Substitutions in a nanobody against an Agathobacter acyl carrier protein

The target, acyl carrier protein from Agathobacter: MSTREQLMEILEELRPDIDFENEQALIDDHIMESFDVVALVSSLADEFDITVRPKDLLPKNFNNVDAMVELIERLMEE

The starting nanobody (VHH): QVQLQESGGGLVQAGGSLRLSCAASERTDYILFDGWFRQAPGREREFLAQISVADGSTYYAESVKDRTTISRDNAKNTVYLEMNNLNADDTGIYFCAAIATEGSPDDVAQIYWGQGTQVTVSS

Co-folded model of the target and the binder:
């Protein structure tokens, strides 16, 4: 499965009420809050064997799925 | 590792107010956010409010924002929840939560939960 497909499975489990494919401002529009993001990154850490640090917890990294994929792939290379 | 202890729960009359506190016991942690959640019988845990430790900004669930206040005493490492005009739908277990890093602000952030305190609203 691609990084995006794995991410989408995690997102759908976390917040099945959110249309992640079409949202562009998940953080900026308060669709996801800080507790959602930290729960998400815990799942990402387990799934992708990455470390997400507070410095990575920026709105630009989590406002949409494409940004999250870019974050995940960058952290996998570090 | 942060440990959270809620207090202030119990029996409250409808139309009354609850005032909960949650003290964090560990001084080496870097708490980034505090929050309050609740869980009514047979329902999933529900977000109520959060507060940023850094700048004090707050955010509230739409369903309760008109009657709810979250606040924090940074010197005591304690977060508070006040909710007014209670009704039977407010009955449940109230949990405080914290987003914190251990040892360094650069460490991985995690969510820490209190044990919960029961609030029962009577008619």

Numbering runs sequentially along each chain and follows no antibody scheme. The site covers target residues S34, F35, V38, A39, V41, S42, A45 and P54 in helices, and H30, E33, I50, T51, V52, R53 and L57 in loops. At the start, nanobody residues F37, Q50, A97, I99 and I111 gather around target F35, while nanobody F33 rests on target S34 and nanobody Y59 on target H30 and E33.

Every structure and binding effect here is a computed prediction, with nothing measured. Substitutions are always in the nanobody and made on the current lead, initially the starting sequence.

Trial 1. F33Y, Q50R, A97G and D107Y go in together. F33 (CDR1) lies against target S34, Q50 (CDR2) and A97 (CDR3) against target F35, and D107 (CDR3) grazes target P54. Of the two designs, the better predicted binder is the current lead, which stays. The variant has no reliable pose. A new charge and a lost methyl group beside the F35 ring could both hurt, but the four changes cannot be separated.

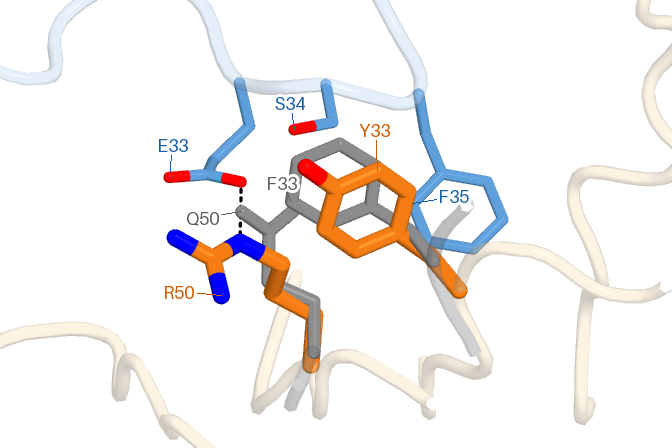
Q50R and F33Y near target E33, S34 and F35, with old side chains gray, new ones orange and target residues blue. Each close-up shows one of several predicted models, with close polar atoms joined by dashes; the text goes by what most predictions agree on, which may be fewer bonds.

Trial 2. P105L, V108T, A109P and Q110K rework CDR3. The old residues only brush the target: P105 at P54, V108 at T51 and V52, and A109 and Q110 at V38. With these adopted, the target is predicted to be held more tightly, and all four carry forward. T108 packs against target V41 and V52 and hydrogen-bonds to the V52 backbone, while P109 sits on target V38 and P54. L105 and K110 remain peripheral. Threonine adds a hydroxyl at about valine's size and proline can stiffen a loop, so both are plausible contributors, though neither is isolated.

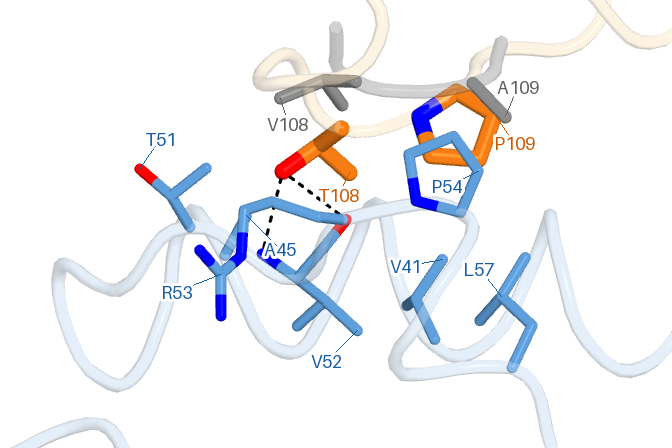
A109P and V108T with target V41, A45, T51, V52, R53, P54 and L57.

Trial 3. D106E lengthens a CDR3 side chain that just reaches target T51 and R53. The variant is a better predicted binder than the current lead and takes its place. E106 forms a salt bridge with target R53. Since the charge is unchanged, the gain probably comes from reach: one more methylene brings the carboxylate up to the arginine.

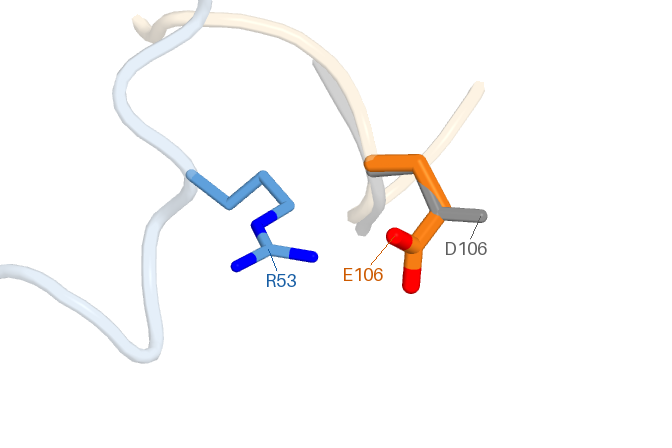
D106E beside target R53.

Trial 4. T108Q replaces the threonine that contacts target V41 and V52 and hydrogen-bonds to the V52 backbone. Judged against the current lead, it confers essentially no change in predicted binding, so T108 stays. Glutamine keeps the packing and the hydrogen bond, although nanobody P109 comes off target V38. Either polar side chain seems able to do this job.

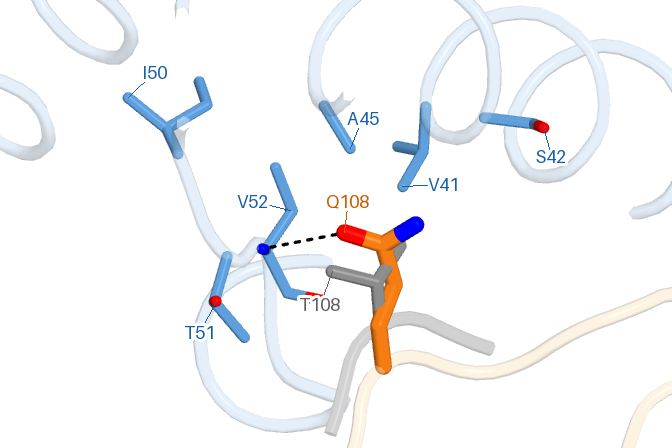
T108Q among target V41, S42, A45, I50, T51 and V52.

Trial 5. I99T alters a CDR3 residue lying across target S34, F35 and V38. Predicted binding stays about where it is, and I99 is kept. Threonine still meets F35 and V38 but gives up S34, and the backbone of nanobody P109 gains a hydrogen bond to target S42. A smaller branched side chain apparently covers the hydrophobic part well enough.

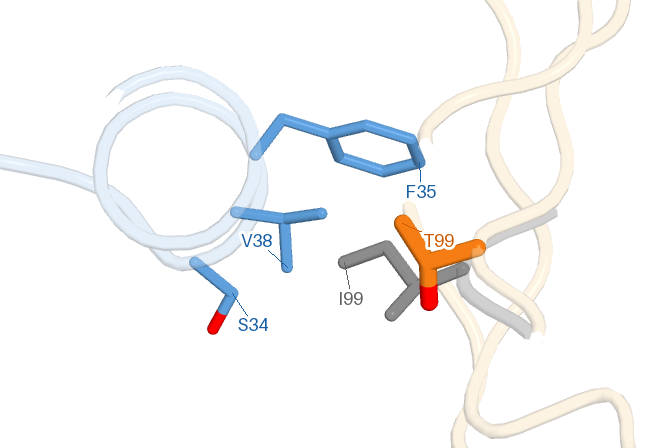
I99T against target S34, F35 and V38.

Trial 6. D107S removes a charge that skims target T51, V52, R53 and P54. The result is practically unaltered binding in the prediction, and the current lead stands. Serine makes the same glancing contacts, while nanobody P109 loses its packing on target P54. Despite being near R53, the aspartate seems to contribute little.

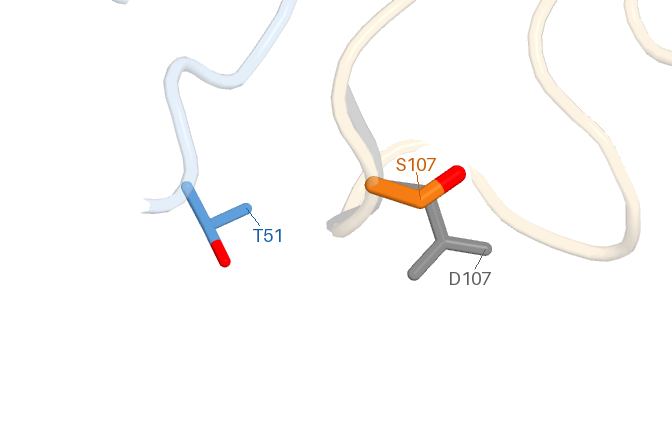
D107S near target T51.

Trial 7. D107L puts a hydrophobic side chain in place of that same lightly touching aspartate. Neither design is the clearly better predicted binder, so D107 remains. Leucine merely skims the same stretch of target. With acidic, small polar and greasy residues all comparable, position 107 probably has no pocket to fill.

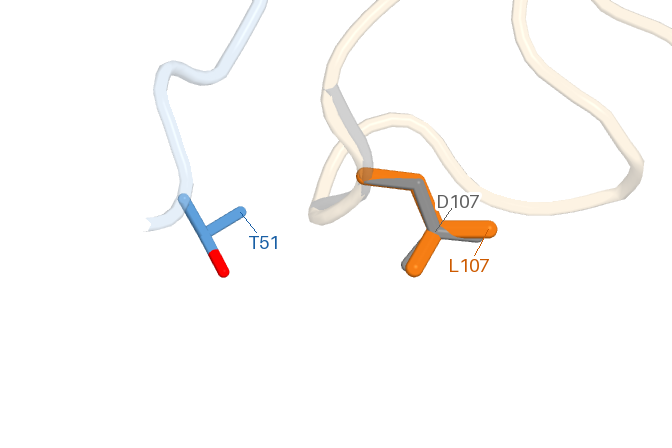
D107L near target T51.

Trial 8. L32W, F33L, Y59M and A98L span all three CDRs. L32 rests on target P54 and F33 on target S34, Y59 packs against target H30 and E33 with a hydrogen bond to E33, and A98 grazes target F35. With this set, the target is expected to be held far more weakly, and it is dropped. No dependable pose emerges. Methionine lacks tyrosine's ring and hydroxyl, and tryptophan may crowd P54, but these are only candidate explanations.

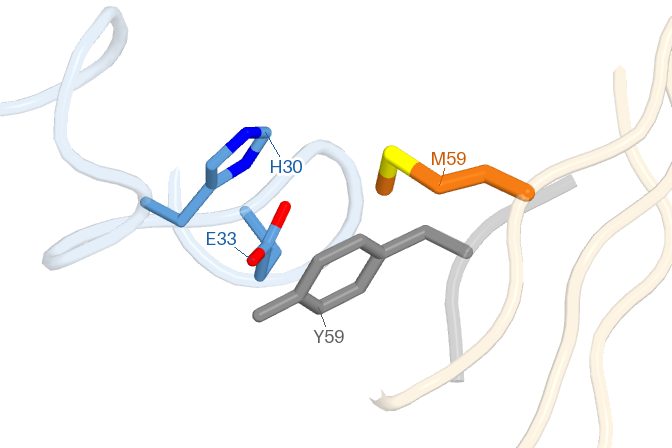
Y59M with target H30 and E33.

Trial 9. A98D and I99V change neighbors in CDR3, where A98 brushes target F35 and I99 covers target S34, F35 and V38. The variant is predicted to bind about as well as the current lead and is not taken up. D98 has no consistent target contact, and V99 keeps F35 and V38. Nanobody F33 and F47 pick up target F35, with F33 also reaching V38, while Y59 loses target H30 and P109 loses target V38. The gains and losses may roughly cancel.

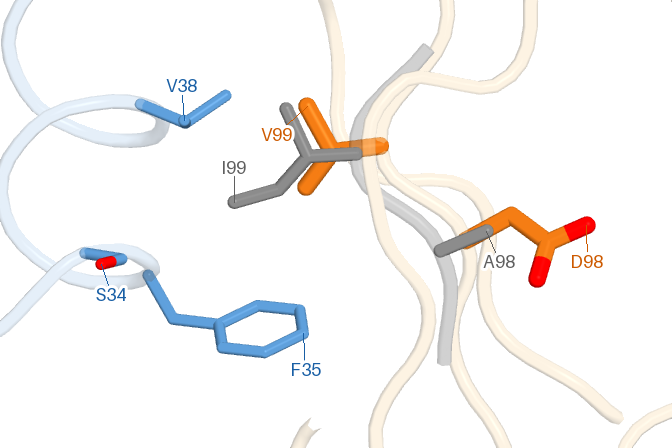
I99V and A98D with target S34, F35 and V38.

Trial 10. L32N is paired with I99V. L32 lies on target P54, and I99 on target S34, F35 and V38. Against the current lead, the pair confers greatly diminished predicted binding and is discarded. N32 makes no lasting contact. V99 behaves as in trial 9, with nanobody F33 and F47 again gaining target F35 and P109 losing target V38. Because I99V is tolerated there, suspicion falls on L32N: a short polar amide is probably a poor substitute for leucine against a proline ring.

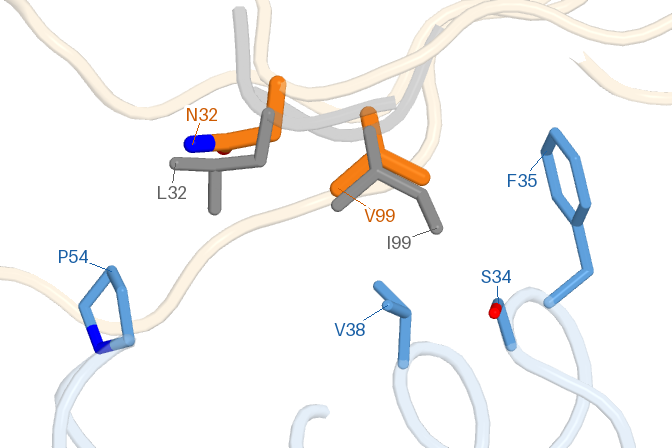
I99V and L32N with target S34, F35, V38 and P54.

Trial 11. F33Y, A97G, P109L and I111L come as a group. F33 touches target S34, A97 target F35, P109 target V38 and P54, and I111 target F35, V38 and A39. Predicted binding goes down sharply, leaving the current lead in place. The complex cannot be modelled with confidence, so contacts offer no explanation. F33Y and A97G also appear in trial 1, which makes them suspects without clearing the other two.

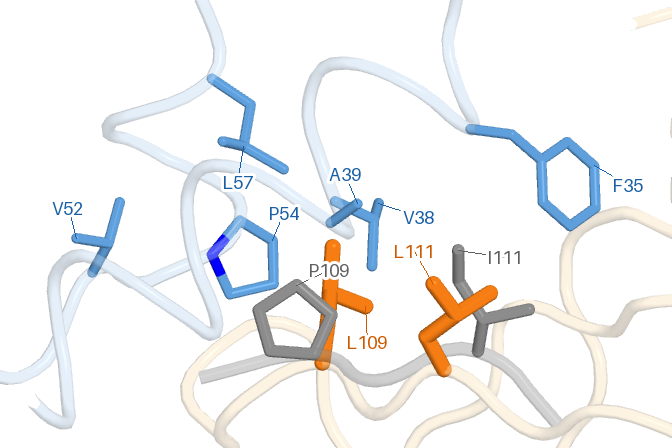
P109L and I111L with target F35, V38, A39, V52, P54 and L57.

Trial 12. F33T and A97V replace residues that sit on target S34 and F35, respectively. The pair produces weaker predicted binding and is not kept. T33 switches to target F35, V97 stays on it and nanobody F47 joins them, while P109 loses target V38. More neighbors for F35 are evidently not enough. Valine may crowd the ring, or threonine may be too polar beside it.

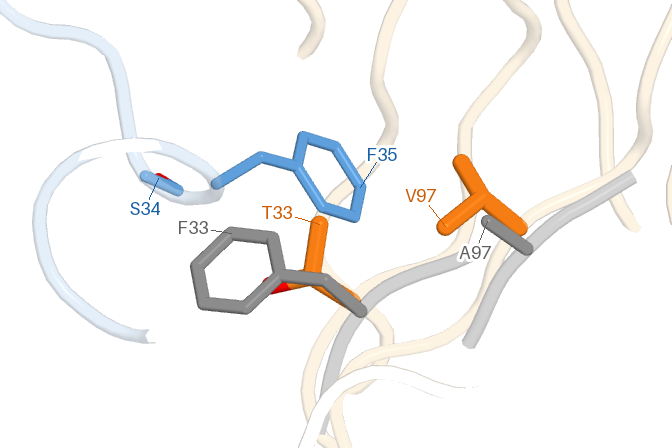
F33T and A97V beside target S34 and F35.

Trial 13. F33V, D34L, E106Y and D107G are combined. Nanobody F33 lies on target S34, nanobody D34 grazes target F35, E106 pairs with target R53, and D107 skims target T51 through P54. The current lead is by far the better predicted binder and stays. V33 packs against target F35 and L34 grazes it, while Y106 and G107 only brush target P54. The salt bridge is gone. Nanobody L32 and T101 also come off target P54 and T108 off target V41, though P109 gains target L57. Losing the charge pair, perhaps with extra flexibility from glycine, may let CDR3 shift.

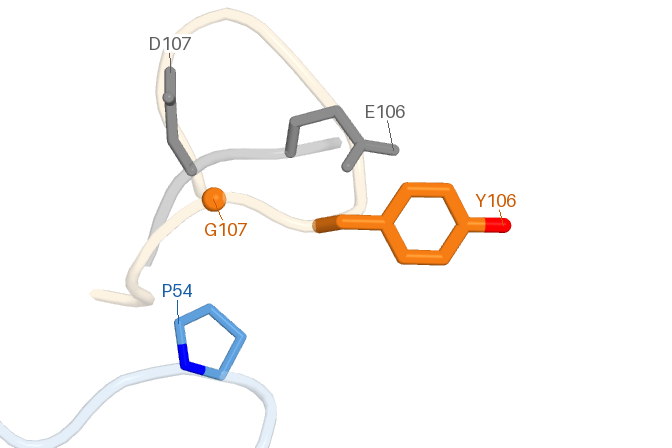
D107G and E106Y near target P54, with the old binder laid onto the new pose.

Trial 14. The substitutions are Y59F, L105F, D107F and P109Y. Y59 contacts target H30 and hydrogen-bonds to target E33, L105 and D107 lie loosely near target R53 and P54, and P109 sits on target V38 and P54. With these, the target is predicted to be held much more weakly, so none is carried forward. There is no trustworthy pose to inspect. Phenylalanine lacks the hydroxyl of Y59, and the new CDR3 rings may be too bulky, but the cause is unresolved.

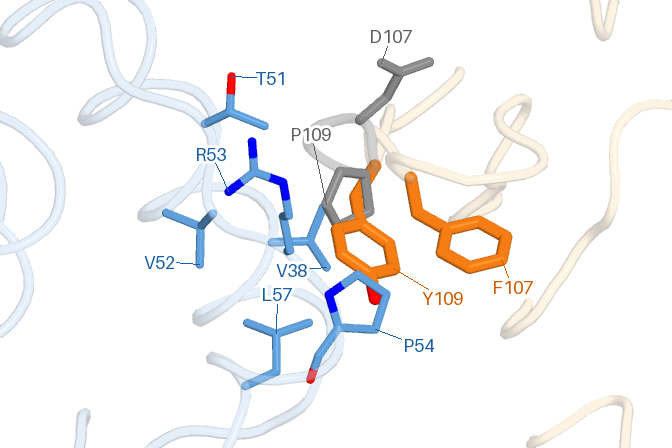
P109Y and D107F with target V38, T51, V52, R53, P54 and L57.

Trial 15. F33V comes with D107T. F33 rests on target S34, and D107 lightly touches target T51 through P54. The variant is a better predicted binder and becomes the current lead. V33 packs against target F35, while T107 stays as peripheral as the aspartate. Given trials 6 and 7, F33V is the likelier contributor, perhaps because a compact nonpolar group suits the F35 ring, but it is never tested alone. Its presence in trial 13 suggests that the loss there comes from the accompanying substitutions.

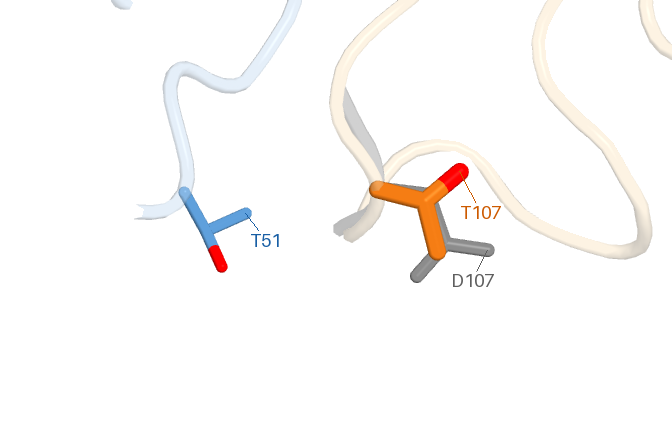
D107T near target T51.

Trial 16. D34L swaps charge for hydrophobicity at a CDR1 position that only grazes target F35. It confers no appreciable change in predicted binding, and D34 is retained. Leucine gets no more than the same faint contact, so the position is probably too marginal for the swap to matter. That points further toward E106Y and D107G in trial 13.

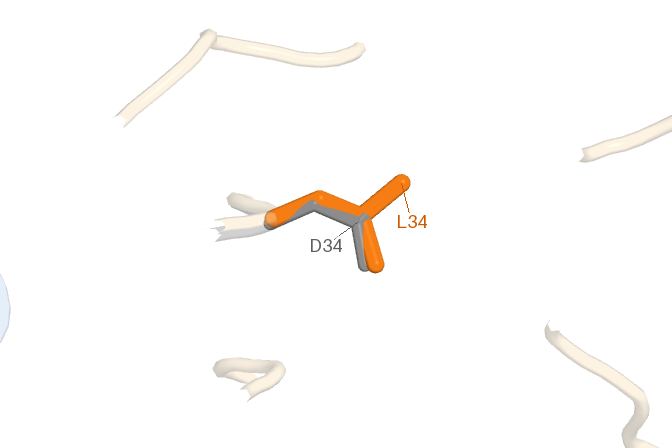
D34L, with no target residue close enough to be drawn.

The best design overall is the one from trial 15: QVQLQESGGGLVQAGGSLRLSCAASERTDYILVDGWFRQAPGREREFLAQISVADGSTYYAESVKDRTTISRDNAKNTVYLEMNNLNADDTGIYFCAAIATEGSLETTPKIYWGQGTQVTVSS

It carries F33V, P105L, D106E, D107T, V108T, A109P and Q110K. Its interface is modelled with confidence, and its predicted binding is far better than the starting nanobody's.

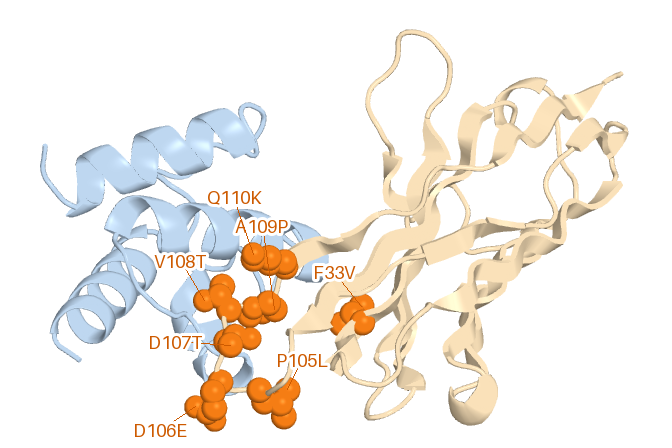
The final complex, with the target pale blue, the nanobody pale orange and side chains that differ from the start as orange spheres.

For this target, the predictions favor a close nonpolar fit around its F35 and V38, supplied by nanobody V33, F37, A97, I99 and I111, with smaller branched residues tolerated at 99. On target P54 they favor L32 and P109, with T101 alongside. The clearest single preference is glutamate at 106, long enough to pair with target R53. Position 108 suits threonine or glutamine, which pack near target V41 and hydrogen-bond to the V52 backbone. In the final model, nanobody Y59 and Q50 add hydrogen bonds to target E33 and S34, respectively.

Extra hydrophobicity at nanobody positions 34 and 107 brings no predicted gain. The predictions lean against a polar residue at 32, losing the acid at 106, glycine or valine at 97, and bulky replacements for P109, although each of those warnings rests on variants with several substitutions.